Q: The target is a DUF4825 domain-containing protein from Bacillaceae, with this sequence: MTKKLLLLLMSFSLLLNGCSSVENAKEDIFGFKGTYIGDANTLGNMIRQLPSAEYFEGMELKTKEKPYGMVLAYSIEDEPVNEAAVKKTVLANAAFLFALVKNADWITFAFGDQRYTVTKEDLQKWYGKELASFKSADDLENLIQISLRDGMKVDEFFNDMNKAQDSL

The starting design is a 68-residue minibinder: MTIAIDEANETVVVSDDDGETRVPLATADDAELEEAGRRLLEALSGDADVRDRELRAFRRRLRRFLAR

Computed backbone of the complex, before any changes:
Amino acid sequence: MTKKLLLLLMSFSLLLNGCSSVENAKEDIFGFKGTYIGDANTLGNMIRQLPSAEYFEGMELKTKEKPYGMVLAYSIEDEPVNEAAVKKTVLANAAFLFALVKNADWITFAFGDQRYTVTKEDLQKWYGKELASFKSADDLENLIQISLRDGMKVDEFFNDMNKAQDSL
Amino acid sequence: MTIAIDEANETVVVSDDDGETRVPLATADDAELEEAGRRLLEALSGDADVRDRELRAFRRRLRRFLAR
Repeated sequence: MTKKLLLLLMSFSLLLNGCSSVENAKEDIFGFKGTYIGDANTLGNMIRQLPSAEYFEGMELKTKEKPYGMVLAYSIEDEPVNEAAVKKTVLANAAFLFALVKNADWITFAFGDQRYTVTKEDLQKWYGKELASFKSADDLENLIQISLRDGMKVDEFFNDMNKAQDSL
Repeated sequence: MTIAIDEANETVVVSDDDGETRVPLATADDAELEEAGRRLLEALSGDADVRDRELRAFRRRLRRFLAR
């Protein structure tokens, strides 16, 4: 029940993107494709259209030296942390951001003290696709939904990330 | 509203759908960033009660973001 409720929250966000097509027909997030990481206004508009936008607090754009990346801060103050739901949000939002932003190499998602750093290289290996090759939100969403249904695959990404972190 | 630290330009960017205000990082403090948010809200909303609620929400978010 609680896992289905939390998966429903993630699926609810994904379904809203598909089910809210009338409202989203006026705006398509892929209209932002080709954005550069230095464009704070456009990044903010993009992030407000992604899952968990209501928890988004702000960002740091790390563009002084390559590899370029960003730190996205999300609040968890009024909600119990559900790590499984957070991990799915990380994988979904990173996929969209890497598909739309030309020169982002990594993204750190900060949910309070809990941080998840995703590289474009690792995420593309995990999804099995070059994310910038997607030309529509529907196609990318289909890939994300298929991949996120497999909880063992989701766990594998973050376990591999931890092993890479320990080796450095 | 969105708060962004733009490392390469050494600025803090406060932005909304259509506008932004930039504050030099070296001099940015809570008061200056709150004022930047207030100016954006004045440009977008004529209802003082709505602006006050949104400014309070922005101030809370700003404090959490800067404290991290």

Where do the two meet?

A: The binder's first strand pairs with a target strand, its I3, I5 and E7 making backbone hydrogen bonds to target M59 and L61. Binder T2, V13, S15 and D17 face the target's helical residues A40, N41, G44, N45 and R48. The binder's second helix and tail lie against target E57 through E60 and A73. Every structure and change in binding here comes from computational prediction, with nothing measured in the lab.

Q: True or false: the binder replacement F65R strengthens binding.

A: False; predicted binding gets much weaker. F65, on the second helix, rests against target G58, M59 and A73, and with arginine there the binder has no reliable placement. That largely nonpolar patch probably suits a flat ring far better than a charged chain.

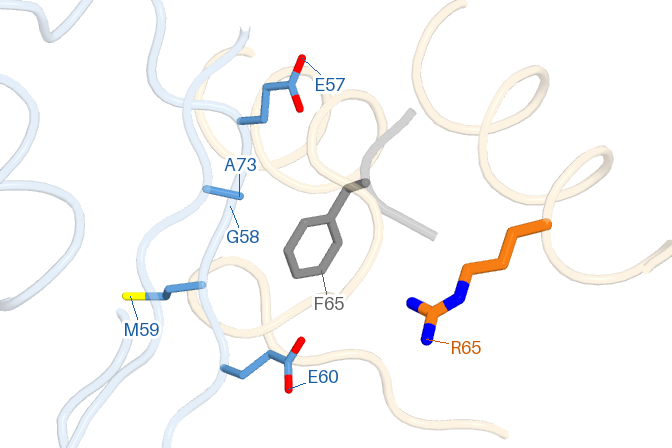
F65R is overlaid on the earlier pose, with the old side chain gray, the new one orange and target residues including G58, M59 and A73 blue. Each close-up shows one of several predicted models, with close polar atoms joined by dashes; the text counts only contacts that most of the models share.

Q: How would you rate V13Y?

A: Very harmful, most likely. V13, on the second strand, touches target A40, whereas the mutant has no dependable bound structure. A space that fits valine may be too tight for tyrosine.

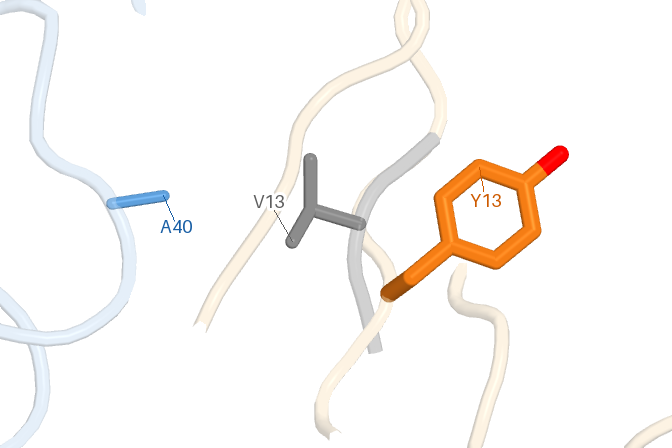
V13Y is overlaid on the earlier pose beside target A40.

Q: Could you say whether D30E is favourable?

A: Yes, it is predicted to be favourable, and this mutant becomes the incumbent, the best design so far and the base for further replacements. Position 30, on the first helix, has no lasting target contact as either aspartate or glutamate, so the contacts don't explain the gain.

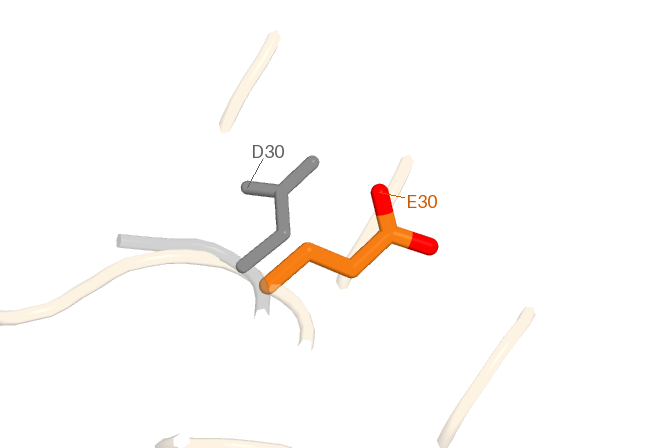
D30E is shown with no target residue near enough to draw.

Q: True or false: D17Y/R64Y improves on that incumbent.

A: False; modelled binding falls sharply. Loop residue D17 makes backbone hydrogen bonds to target N41 and N45, and Y17 keeps only the first. On the second helix, Y64 still touches target E57 and adds contacts with Y74 and S75, including a hydrogen bond to the Y74 backbone, but R64's salt bridge to target E77 is gone. The lost polar links may outweigh the new packing, though neither replacement can be blamed alone.

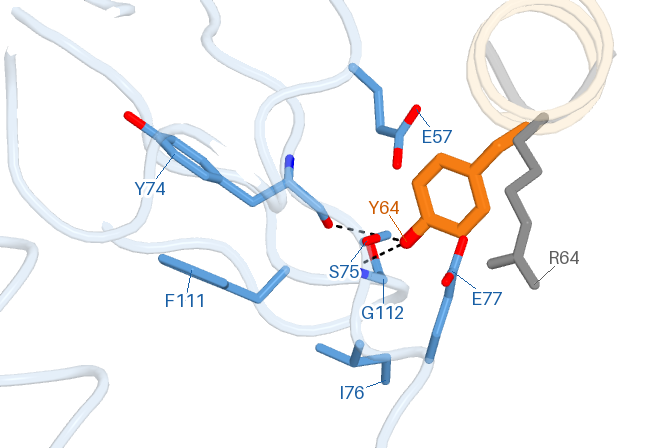
R64Y is shown with target E57, Y74, S75 and E77.

Q: How does A4F rate?

A: Strongly harmful, by the prediction. A4 sits in the pairing strand against target M59, and with phenylalanine no convincing complex forms. A bulky ring may hold the two backbones too far apart to pair.

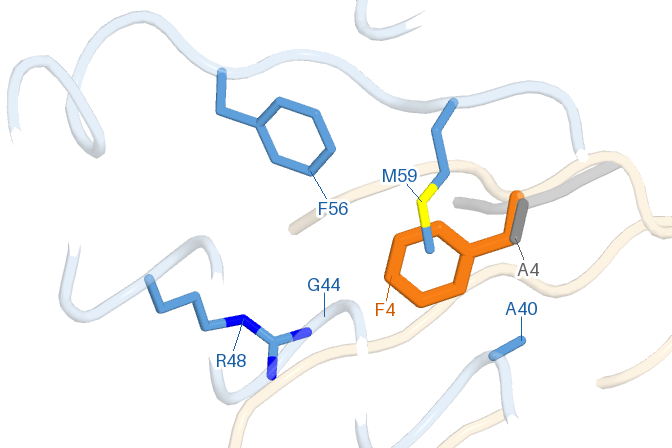
A4F is shown with target A40, G44, F56 and M59.

Q: Is I5A/R60L a favourable change?

A: No, it is computed to be highly unfavourable. Binder I5 hydrogen-bonds to the backbone of target M59 and L61 and leans on target E60, while binder R60, on the second helix, has no persistent contact. The mutant cannot be placed with confidence. Alanine offers less packing and favours strands less than isoleucine, a plausible cause, but R60L may contribute too.

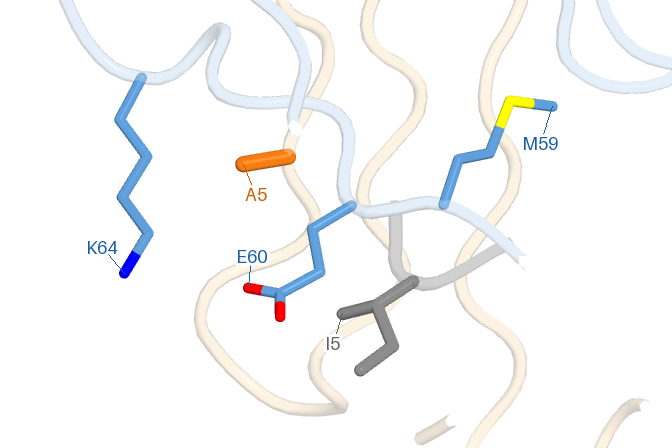
I5A is overlaid on the earlier pose near target M59, E60 and K64.

Q: True or false: T2F/S15L strengthens binding.

A: True, predicted binding improves, and both replacements join D30E in the incumbent. On the first strand, T2 touches target G44 and hydrogen-bonds to R48; F2 trades that bond for packing across target G44, R48, F56 and G58. On the second strand, L15 keeps serine's contact with target N41 and also reaches A40. Both larger side chains probably bury more surface, although their shares of the gain can't be separated.

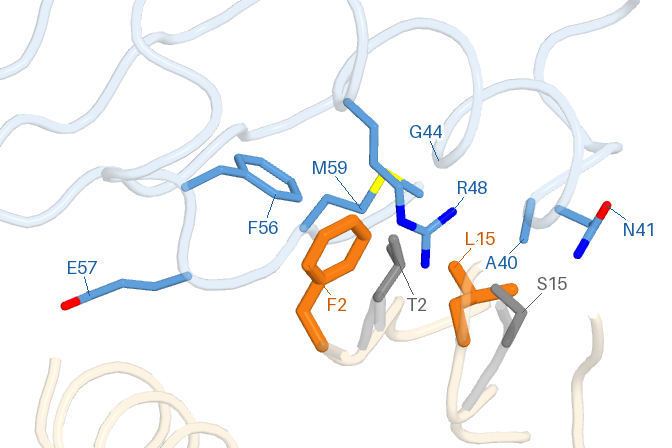
T2F/S15L is shown with target A40, N41, G44, R48 and F56.

Q: What is your rating of G19A/F65H?

A: Very harmful, most likely. In the incumbent, G19 on the third strand makes no steady contact, while F65 covers target E57, G58, M59 and A73. The mutant's placement is uncertain. Histidine's smaller, more polar ring may cover that patch poorly, and alanine could also strain a backbone shaped around glycine.

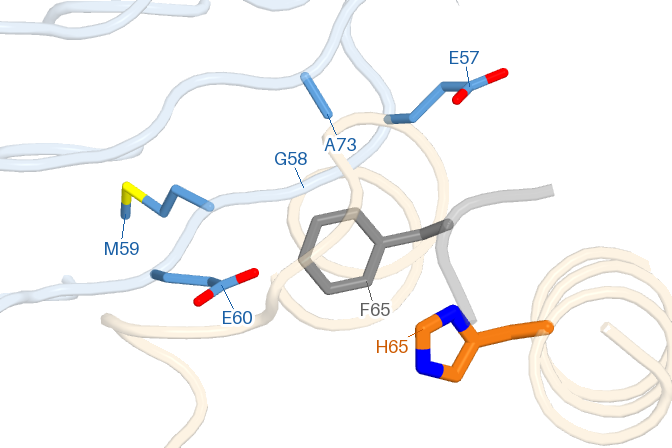
F65H is overlaid on the earlier pose by target E57, G58, M59 and A73.

Q: Would F2M be favourable?

A: No, expected binding is far weaker. F2 spans target G44, R48, F56 and G58, and methionine leaves no trustworthy bound arrangement. Both are hydrophobic, so the ring's breadth and rigidity may be what matters.

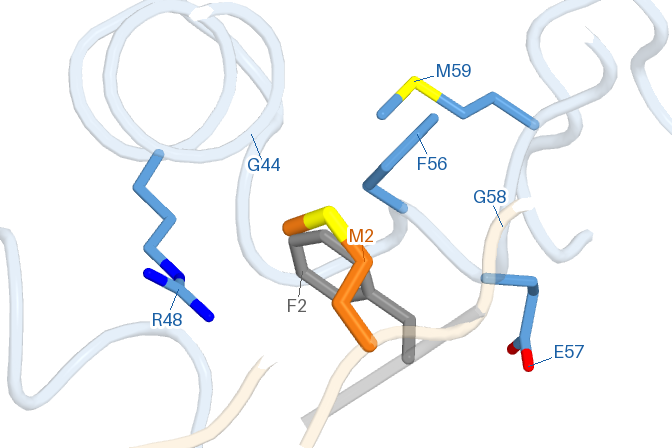
F2M is shown with target G44, R48, F56 and G58.

Q: True or false: E7T makes binding stronger.

A: False; it gets much weaker in the prediction. E7, in the loop after the first strand, bonds to the backbone of target L61, lies against K62 and K64, and forms a salt bridge with K62. The mutant has no well-defined position on the target. Short, neutral threonine cannot supply that charge pairing, which may help secure the end of the strand.

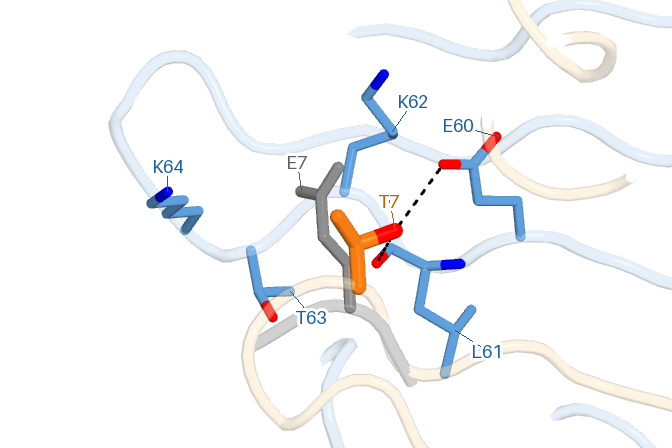
E7T is shown with target L61, K62 and K64.

Q: How would you rate F2K?

A: Severely harmful, most likely. The ring that covers target G44, R48, F56 and G58 is removed, and no credible complex remains. Lysine probably packs less well, and it would bring a positive charge near target R48.

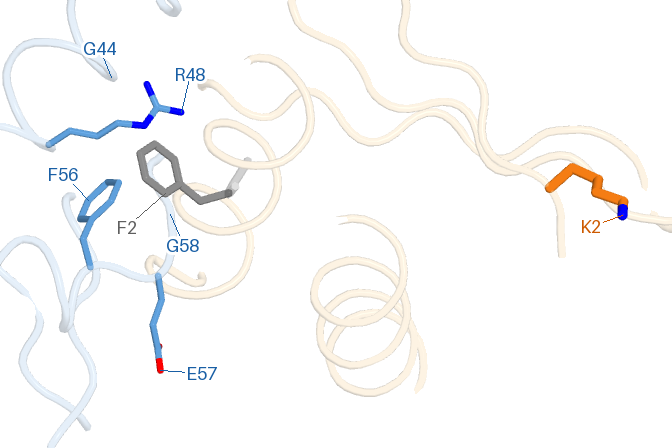
F2K is overlaid on the earlier pose near target G44, R48 and F56.

Q: Could you say whether R68Y favours binding?

A: No, it is predicted to be unfavourable, though less so than the other losses so far. The binder's terminal R68 forms a salt bridge with target E60 and touches A73, while sitting near the positive target R115. Tyrosine only grazes E60 and R115. The bridge seems to be worth more than relief from the neighbouring like charge.

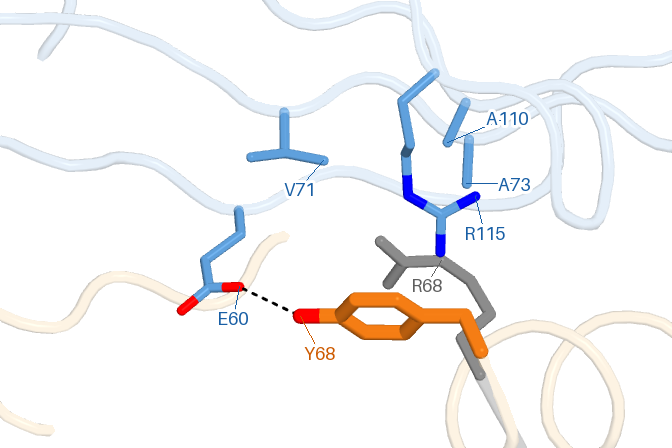
R68Y is shown with target E60, A73 and R115.

Q: True or false: F65R strengthens binding when made in the current incumbent.

A: False; computed binding again drops steeply. F65 lies across target E57, G58, M59 and A73, and arginine once more leaves the binder without a reliable placement. The gains elsewhere apparently can't make up for this ring.

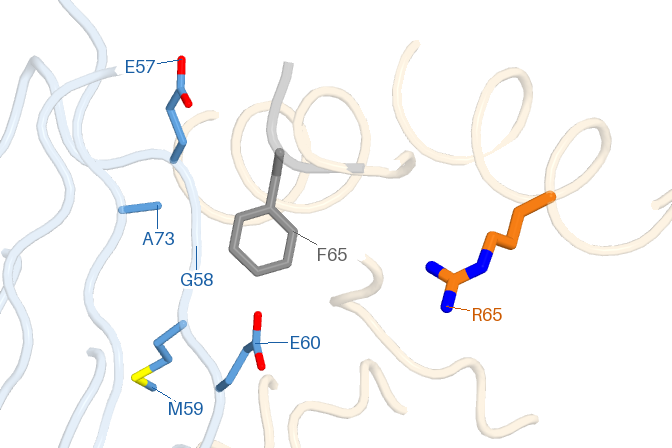
F65R is overlaid on the incumbent's pose by target E57, G58, M59 and A73.

Q: And how does F65Y rate?

A: Very harmful, according to the prediction. Y65 holds none of phenylalanine's target contacts steadily, and binder R68 loses both its salt bridge to target E60 and its proximity to R115. Tyrosine adds only a hydroxyl, so the site may lack the room or a hydrogen-bonding partner for it, and the disturbance seems to spread to the tail.

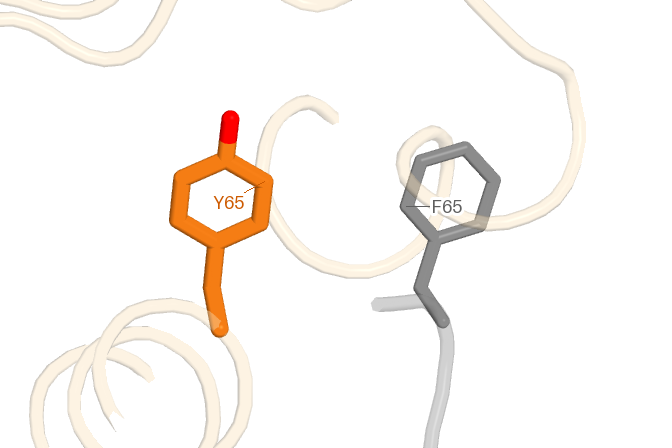
F65Y is shown with the earlier binder overlaid on the new pose and no target residue drawn.

Q: Is D16S a favourable replacement?

A: Yes, modelled binding improves, and the incumbent now carries S16. This second-strand position hydrogen-bonds to target R48 through its backbone both before and after, while binder R68 loses its contact with target A73. Those contacts don't account for the improvement.

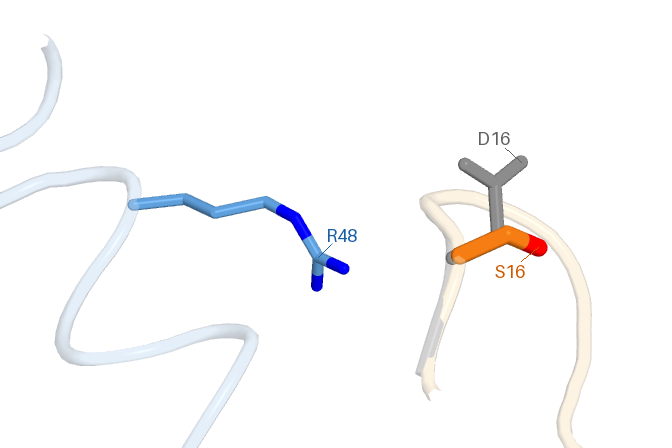
D16S is shown beside target R48.

Q: True or false: with S16 in place, F2M strengthens binding.

A: False; predicted binding is again much weaker. F2 now touches target G44, R48 and F56, while methionine keeps G44 and F56 but misses R48. That suggests the ring's contact with arginine matters, perhaps as a cation–π interaction.

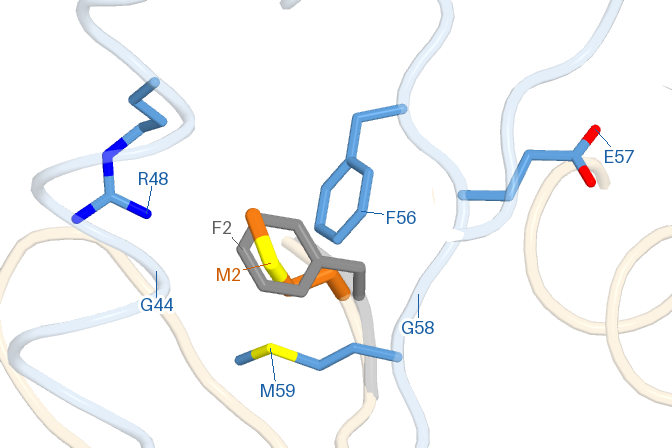
F2M is shown with target G44, R48 and F56.

Q: Which design is best overall?

A: The incumbent carrying T2F/S15L/D16S/D30E, which has a confidently modelled interface and is predicted to bind far better than the start: MFIAIDEANETVVVLSDDGETRVPLATADEAELEEAGRRLLEALSGDADVRDRELRAFRRRLRRFLAR

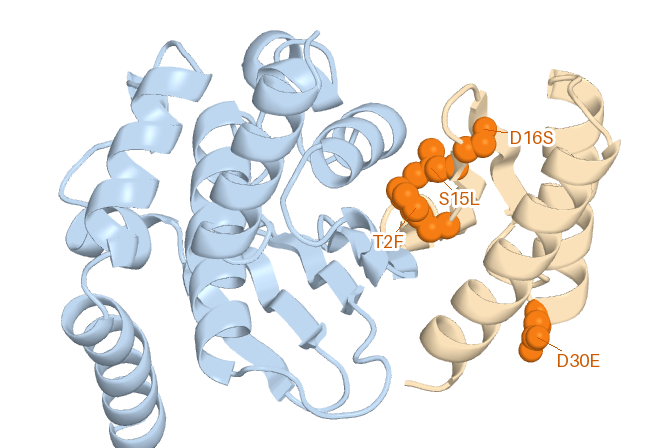
The whole complex shows the target in pale blue and the binder in pale orange, with the side chains of T2F/S15L/D16S/D30E as orange spheres.

Q: What does this target want from a binder?

A: The predictions favour a binder strand paired with target M59 and L61 through I3 and I5, with a small residue at position 4 between them. They also favour two phenylalanines: F2 against target G44, R48 and F56, and F65 over target E57, G58, M59 and A73. Facing target A40, compact V13 is preferred to tyrosine, and L15 fits, although its benefit is seen only together with F2.

Around this core, the favoured design pairs opposite charges: binder E7 with target K62, D17 with target R48, R64 with target E57 and E77, and R68 with target E60. Binder S16 and E30 help for reasons the contacts don't reveal.

The predictions argue against bulky rings at positions 4 and 13, against giving up the salt bridges at 7 and 68, and against positive charges in place of either phenylalanine. Even mild-looking replacements, methionine at 2 or tyrosine at 65, are expected to cost a great deal of binding.